Shaping a Minibinder for 5-Hydroxyisourate Hydrolase

A tyrosine near the C-terminus of 5-hydroxyisourate hydrolase offers a binder a broad aromatic ring, with leucines on neighboring strands and polar loops around them. Here a 90-residue minibinder is varied against this target. All structures and binding effects are computational predictions, and none comes from experiment.

Target sequence: MSSASDISPLSTHVLNTGDGVPAQRMTLSLHRLEPRITVWSLVTVGSTNEDGRCPGLISRDAFTPGMYKMRFETQQYWESLGQSSFYPYVEIIFTITDVDQRLHVPLLISRFSYSTYRGS

Starting binder sequence: GKLFIQIGPEPFDSPSDYIERLKRLVRLMFFDDDDDDFDDNWSDERDDDGNITLRYEDDDLSVTLILRNDDGMSTLTITADPSDNFDFFQ

Predicted complex (target, then binder):
């Protein structure tokens, strides 16, 4: 256990682009689709740290091919700042086929918009 | 791979320190630590009544940010051109 690639194959970074700061203390959850019964199963619940990151989203052993959903509690974040947002939460859904590569799925937010991109 | 992001147009209050905030955004998007050389790699810093252009370049990454203000609405364009070996997981 000596490199960043050994920590988590999946990462995110939540940035408040309206204020130019990391989005700290935002609750997020990771789910994997169980395709036989079409149910989202919870993998991880966490929150963003002072850098807007959430380490340890999933271990390499648990990271298997399939469809994943990352849910961000963006309304709670804005409310903690005394503001409101049009979007009650944001979900990013993506498919993993090659589990040997790392995947970075960041979220850029303002009170009026959100954007994501694949950073790998 | 190249990255193109456009945010807005959306309402915007142009704070006096927004150039610093935009530079911090680039650090947060592409870097994991407080590299002392980060601040030395900026050029073409222009602020024309809140119309901001910033360019960042080092050996592995170039980034251009353009903020256009039009009547209280802003559009932020971020263009990044990382080298083929750039590690977004820094």
């Amino acid at each position: 256990m000596s490199s960043a690639s050994d920590i988590s194959p999946l990462s995110t970074h939540v940035l408040n682009t309206g204020d130019g700061v990391p989005a700290q203390r935002m609750t997020l959850s990771l789910h994997r689709l169980e395709p036989r019964i079409t149910v989202w199963s919870l993998v991880t619940v966490g929150s963003t740290n002072e850098d807007g990151r959430c380490p340890g989203l999933i271990s390499r052993d648990a990271f298997t091919p399939g469809m994943y959903k990352m849910r961000f509690e963006t309304q709670q974040y804005w409310e903690s700042l005394g503001q409101s947002s049009f979007y009650p939460y944001v979900e990013i859904i993506f498919t993993i086929t090659d589990v040997d590569q790392r995947l970075h799925v960041p979220l850029l937010i303002s009170r009026f918009s959100y954007s994501t991109y694949r950073g790998s | 791979g190249k990255l193109f992001i456009q945010i807005g147009p959306e309402p915007f209050d142009s704070p006096s320190d927004y150039i610093e905030r935009l530079k911090r955004l680039v650090r947060l998007m592409f870097f994991d630590d407080d590299d002392d050389d980060f601040d030395d790699n900026w050029s073409d810093e222009r602020d024309d009544d809140g119309n901001i252009t910033l360019r960042y370049e080092d050996d592995d990454l170039s980034v251009t940010l353009i903020l256009r203000n039009d009547d209280g609405m802003s559009t932020l364009t971020i263009t990044a051109d990382p080298s083929d070996n750039f590690d977004f997981f820094q």

Initially, the binder's first strand and first helix cover target Leu15, Thr17, Leu108 and Tyr117, while its loops reach Arg53, Phe112 and the surroundings of His104. Every change is made in the binder, and each variant is compared with the baseline, the best design so far.

The variant E10L replaces a loop glutamate that hydrogen-bonds to target Ser110 and Ser113 and rests against Phe112. It ranks lower. Leucine only grazes target Thr17, Gly18 and Ser110, and binder Pro11 loses Phe112 as well. A hydrocarbon side chain cannot replace the hydrogen bonds, which probably explains the decline.

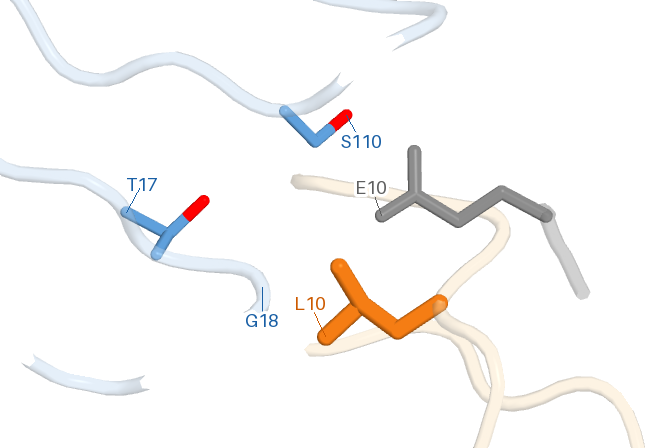
E10L near target Thr17, Gly18 and Ser110, with the old binder laid onto the new pose, the old side chain gray, the new one orange and target residues blue. Only one of the repeated predictions is pictured each time, with dashes for its possible hydrogen bonds; the text goes by what most predictions agree on, which may be fewer bonds.

L3F, P11K and L28A come together. Strand residue Leu3 touches target Tyr117, loop residue Pro11 touches Phe112, and helix residue Leu28 lies against His13, Leu15, Val21 and Pro22. The calculation disfavors the combination. Phe3 still meets the tyrosine, but Lys11 finds no lasting partner, and Ala28 keeps only a backbone hydrogen bond to His13. Lost nonpolar contact is a plausible cause, though no single change can be blamed.

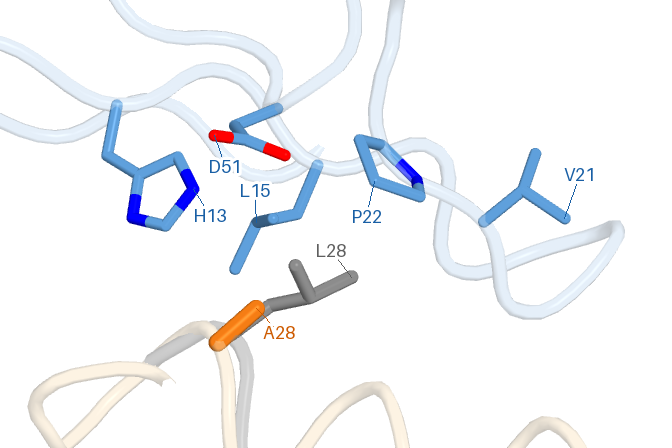
L28A with target His13, Leu15, Val21, Pro22 and Asp51.

P11G, on its own, removes the proline ring beside target Phe112. Predicted affinity decreases. Glycine makes no stable contact, and new contacts from binder Ile7 to target Leu108 and from binder Arg21 to target Gly20 do not compensate. The ring may help by touching Phe112, by stiffening the loop, or both.

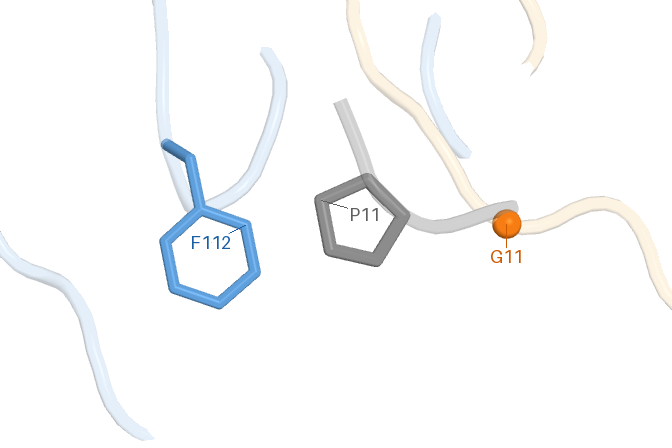
P11G beside target Phe112.

P9L and R46V alter the first and second strands, at positions with no persistent target contact. The pair is predicted to be helpful, and both changes enter the baseline. Leu9 settles against target Thr17, while Val46 makes no contact. Binder Ile7 gains target Leu108, Ile109 and Ser113, although Glu10 gives up its serine hydrogen bonds and Pro11 leaves Phe112. The first strand seems to find a closer fit, but the two contributions cannot be separated.

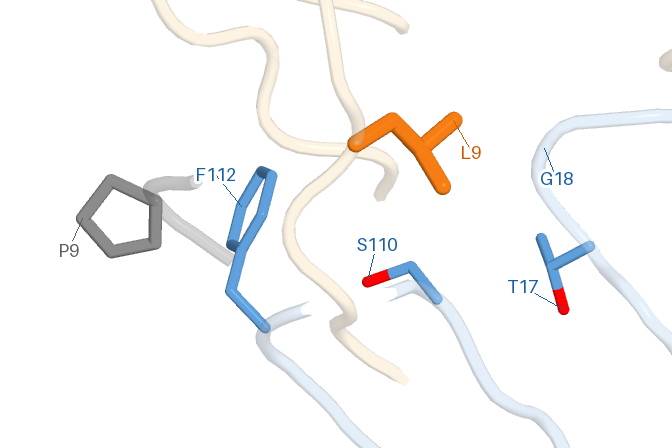
P9L near target Thr17, Gly18, Ser110 and Phe112, with the old binder laid onto the new pose.

D34P changes a loop aspartate that does not engage the target. It is predicted to be harmless but no real gain, so the baseline stays. Proline also makes no contact, and a salt bridge gained between binder Asp32 and target Arg53 brings no evident advantage.

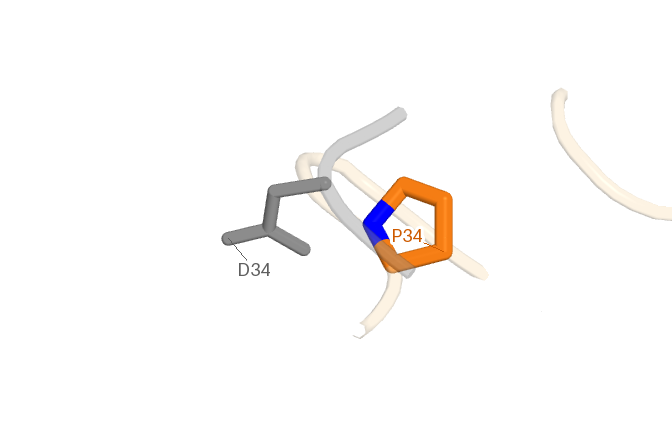
D34P, with no target residue close enough to be drawn.

I7V shortens a strand isoleucine that now nestles among target Thr17, Leu108, Ile109, Ser113 and Tyr114. This variant is inferior by the score. Valine merely brushes Thr17, Ser110, Ser113 and Ser115. It shares isoleucine's branching but is one carbon smaller, apparently too small to fill the space.

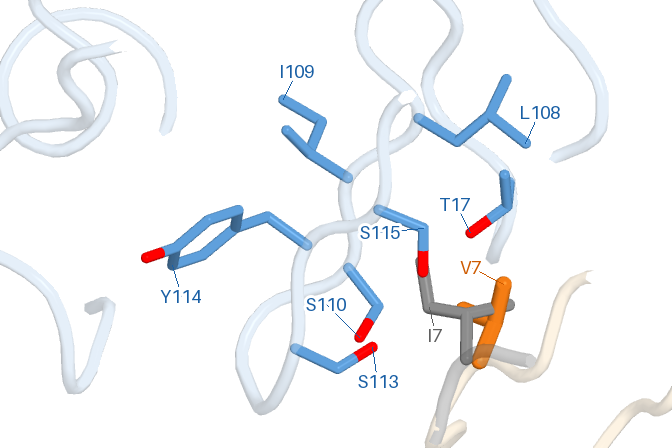
I7V among target Thr17, Leu108, Ile109, Ser110, Ser113, Tyr114 and Ser115.

I7Y changes the same isoleucine, together with R21K and M29L in the helix. Binder Arg21 hydrogen-bonds to the backbone of target Gly18 and touches Asp19, while Met29 spans Leu15, Leu108 and Tyr117. The variant ranks far lower. No reliable placement of the binder emerges, so new contacts cannot be read. Tyrosine may be too bulky, but either helix change could also be responsible.

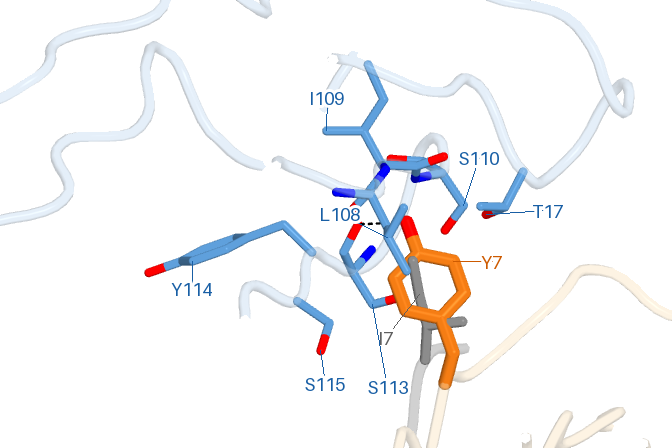
I7Y with target Thr17, Leu108, Ile109, Ser110, Ser113, Tyr114 and Ser115.

Another variant combines E10F, R24D and L25Q. In this baseline, Glu10 forms a salt bridge with target Arg111 and touches Phe112. In the helix, Arg24 hydrogen-bonds to the backbone of target Asp19 and Gly20, and Leu25 covers Leu15 and Thr17. Predicted affinity decreases sharply. Phe10 keeps both neighbors without the salt bridge, Asp24 loses contact, and Gln25 stays in place and adds a hydrogen bond to Thr17. Lost charge pairing, an acid near Asp19 and an amide against Leu15 are all possible costs.

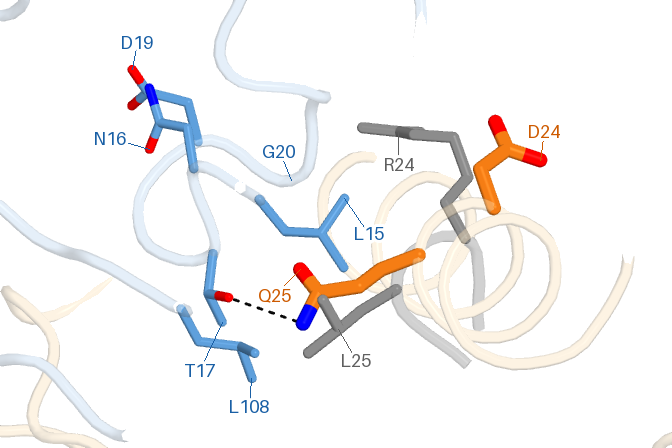
L25Q and R24D with target Leu15, Asn16, Thr17, Asp19, Gly20 and Leu108.

D44E lengthens an aspartate on the second strand that has no target partner. The ranking is essentially unchanged, and the baseline is kept. Glutamate carries the same charge and likewise stays off the interface.

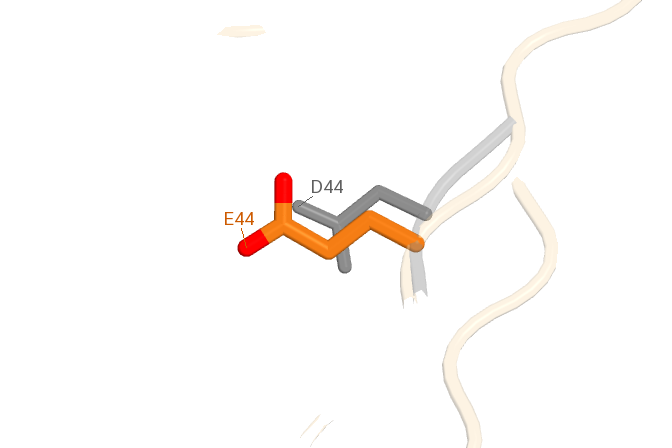
D44E, with no target residue near enough to appear.

Y18Q in the helix, S74A in the fifth strand and D87S in the terminal loop all replace residues that lack lasting target contacts in this baseline. Together they are superior by the score and are carried forward. Only Ser87 reaches the target, lightly at Gly119, while binder Phe89 gains a backbone hydrogen bond to His104. The tail may sit more comfortably, but these small differences do not establish which change helps.

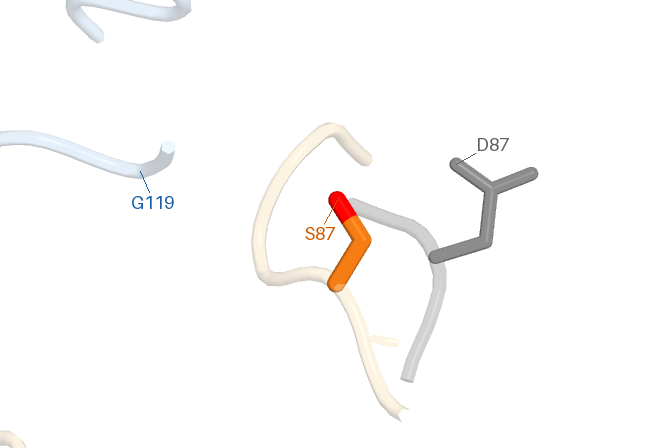
D87S beside target Gly119.

E10L is now paired with L25F, replacing the partner of target Arg111 and Phe112 and the leucine over Leu15 and Thr17. The calculation strongly disfavors this variant. The binder has no dependable modelled position. Leucine at position 10 was already costly in the starting design, and the larger ring at position 25 may add crowding.

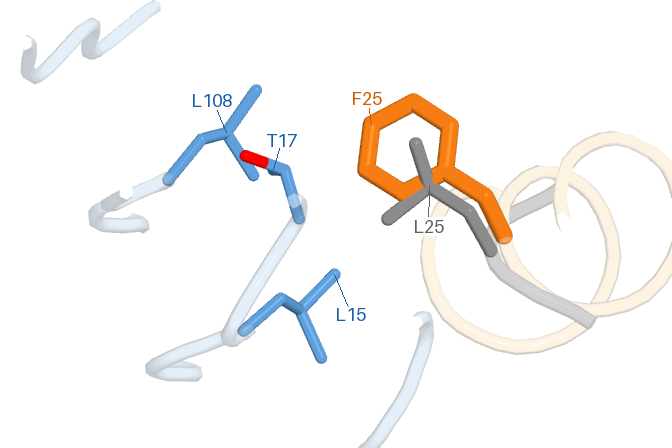
L25F with target Leu15, Thr17 and Leu108.

L3N and I7S make the first strand more polar where it meets target Tyr117 and the patch around Leu108 and Ile109. The pair is predicted to be very harmful. Asn3 only skims Tyr117 and Arg118, and Ser7 trades its packing for a hydrogen bond to Ser113. Hydrogen bonds from binder Arg21 and Phe89 also vanish. As with valine, a smaller residue at position 7 probably leaves space unfilled.

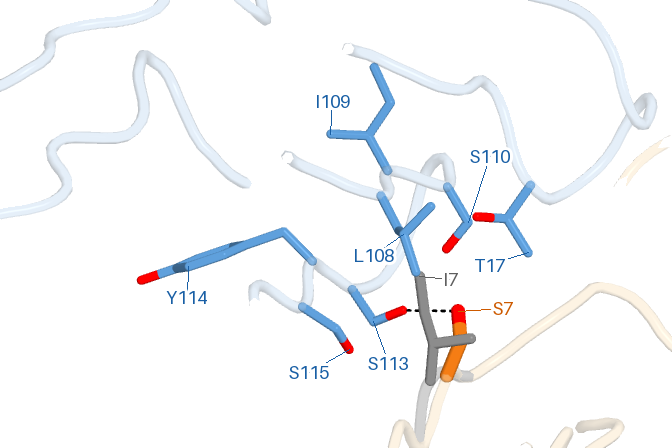
I7S among target Thr17, Leu108, Ile109, Ser110, Ser113, Tyr114 and Ser115.

F89N replaces a tail phenylalanine that lies against target Arg102, Leu103 and His104 and makes backbone hydrogen bonds with His104 and Gly119. Predicted affinity increases, and this variant becomes the baseline. Asparagine itself has only slight contact with His104 and Ser120. However, binder Phe88 exchanges its contact with Gly119 for a backbone hydrogen bond to Ser120, and binder Gln90 gains a hydrogen bond to Arg53. Removing the ring may let its neighbors settle into better positions.

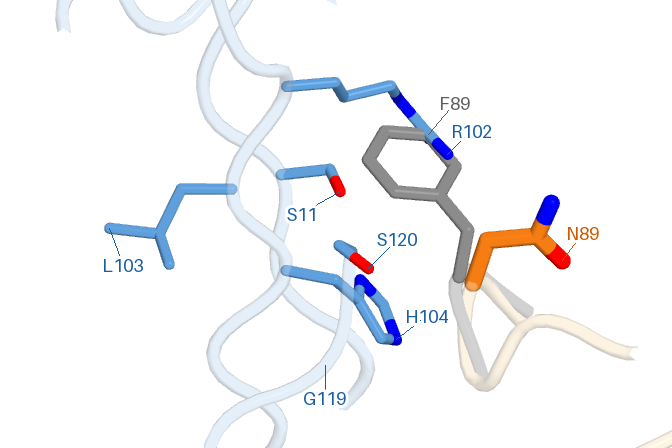
F89N with target Ser11, Arg102, Leu103, His104, Gly119 and Ser120.

E10N, L28V and M29N alter the partner of target Arg111, the leucine against Leu15, Val21 and Pro22, and the methionine against Leu15, Leu108 and Tyr117. The result is far inferior by the score. Its binding arrangement is too uncertain to interpret. Losing a charge and trimming the helix's nonpolar face could each contribute.

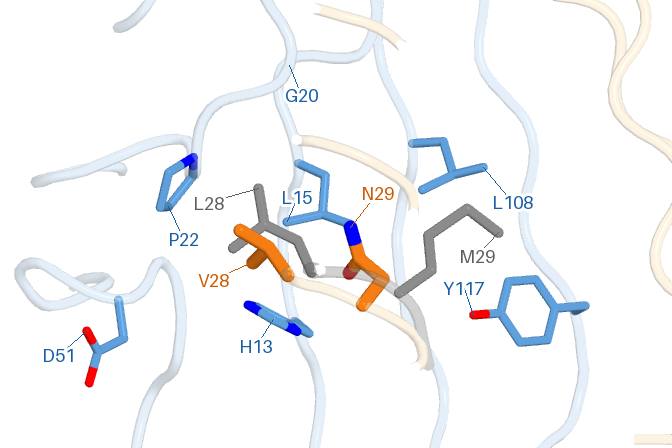
M29N and L28V, with the variant laid onto the earlier design's pose, near target His13, Leu15, Gly20, Pro22, Asp51, Leu108 and Tyr117.

L76S changes a fifth-strand leucine that just reaches target Thr17. It ranks much lower. Serine makes no stable contact, and binder Ile7 loses target Ile109, Ser113 and Tyr114. Leu76 probably supports the binder's core and holds the first strand in position, a role its own slight contact would not reveal.

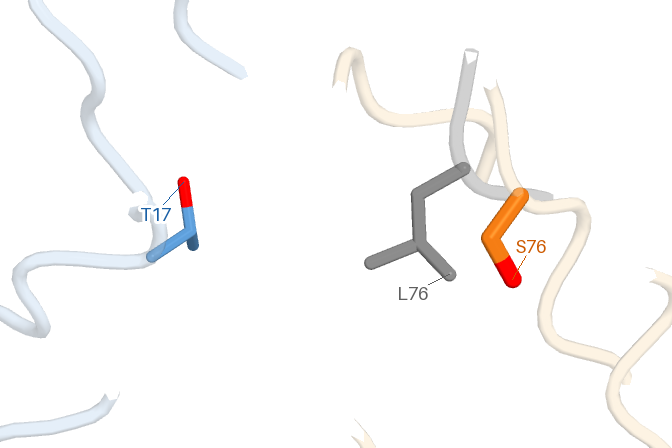
L76S near target Thr17.

R24F replaces the helix arginine that hydrogen-bonds to the backbone of target Asp19 and Gly20. The change is predicted to be harmful. Phenylalanine only glances off Gly20, binder Arg21 loses Gly18 and Asp19, and binder Leu25 loses Thr17. Like the aspartate tried here earlier, it cannot donate side-chain hydrogen bonds, which may be what holds the helix against this loop.

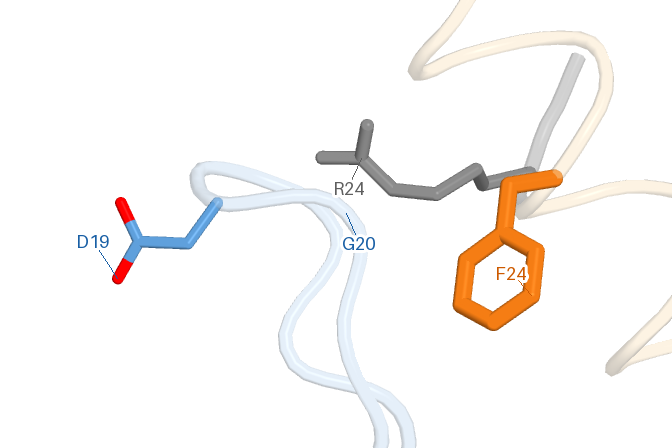
R24F beside target Asp19 and Gly20.

E10N alone changes the glutamate that pairs with target Arg111 and touches Phe112. Predicted affinity decreases greatly. Asparagine retains Phe112 but forms no salt bridge, suggesting that polarity is insufficient without glutamate's charge and reach.

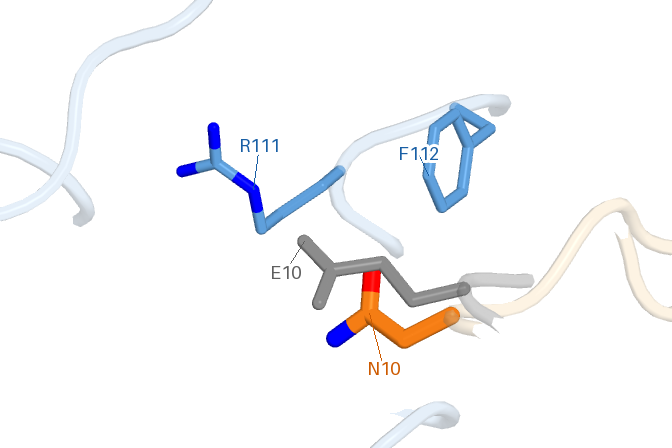
E10N with target Arg111 and Phe112.

L3M, Q6V and Q90D are combined. On the first strand, Leu3 rests on target Tyr117 and Gln6 lightly touches Ser115. The terminal Gln90 hydrogen-bonds through its backbone to target His13, Arg53 and His104, and through its side chain to Arg53. The variant is heavily disfavored by the calculation. Met3 and Val6 preserve their contacts. Asp90 gains a salt bridge with Arg102 but keeps only the backbone bond to Arg53, and binder Phe88 loses Ser120. Disruption of the tail is the likeliest explanation, though Q90D is not tested alone.

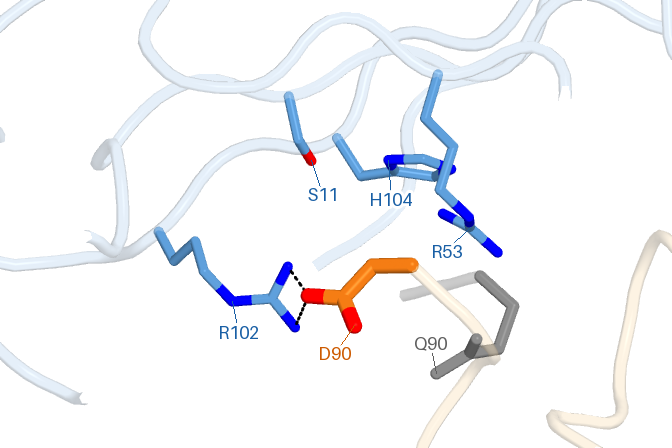
Q90D with target Ser11, Arg53, Arg102 and His104.

The best design overall is the baseline established by F89N, which also carries P9L, Y18Q, R46V, S74A and D87S. It ranks far higher than the start, and its interface is predicted with confidence.

Final binder sequence: GKLFIQIGLEPFDSPSDQIERLKRLVRLMFFDDDDDDFDDNWSDEVDDDGNITLRYEDDDLSVTLILRNDDGMATLTITADPSDNFSFNQ

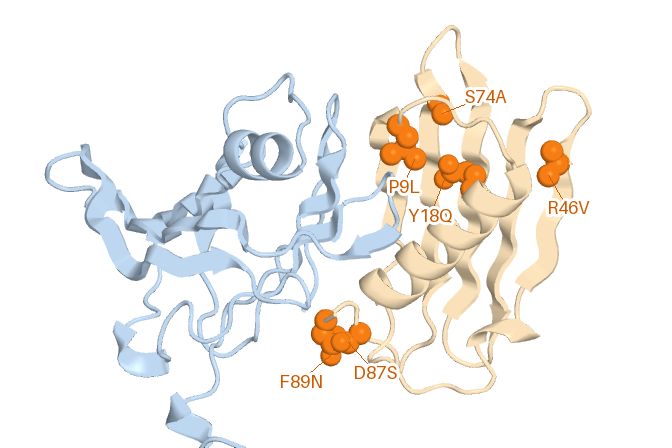
The whole final complex, with the target pale blue, the binder pale orange and side chains that differ from the start shown as orange spheres.

The predictions favor a well-fitted nonpolar center. Binder Ile7 fills the space by target Leu108 and Ile109, apparently supported by binder Leu76. Binder Leu3, Ile5, Leu9, Leu25, Leu28 and Met29 cover the surface formed by target Leu15, Thr17, Val21, Pro22, Leu108 and Tyr117, although their individual importance is less certain.

At the edges, the predictions favor glutamate at binder position 10 for target Arg111, and arginines at positions 21 and 24 for the backbone from target Gly18 to Gly20, with the clearer evidence at 24. In the tail, they prefer asparagine to phenylalanine at 89, with Ser87, Phe88 and Gln90 hydrogen-bonding to target Ser120, His13, Arg53 and His104. They argue against shrinking position 7, neutralizing position 10, putting a phenylalanine at 24 or replacing the leucine at 76 with a small polar residue.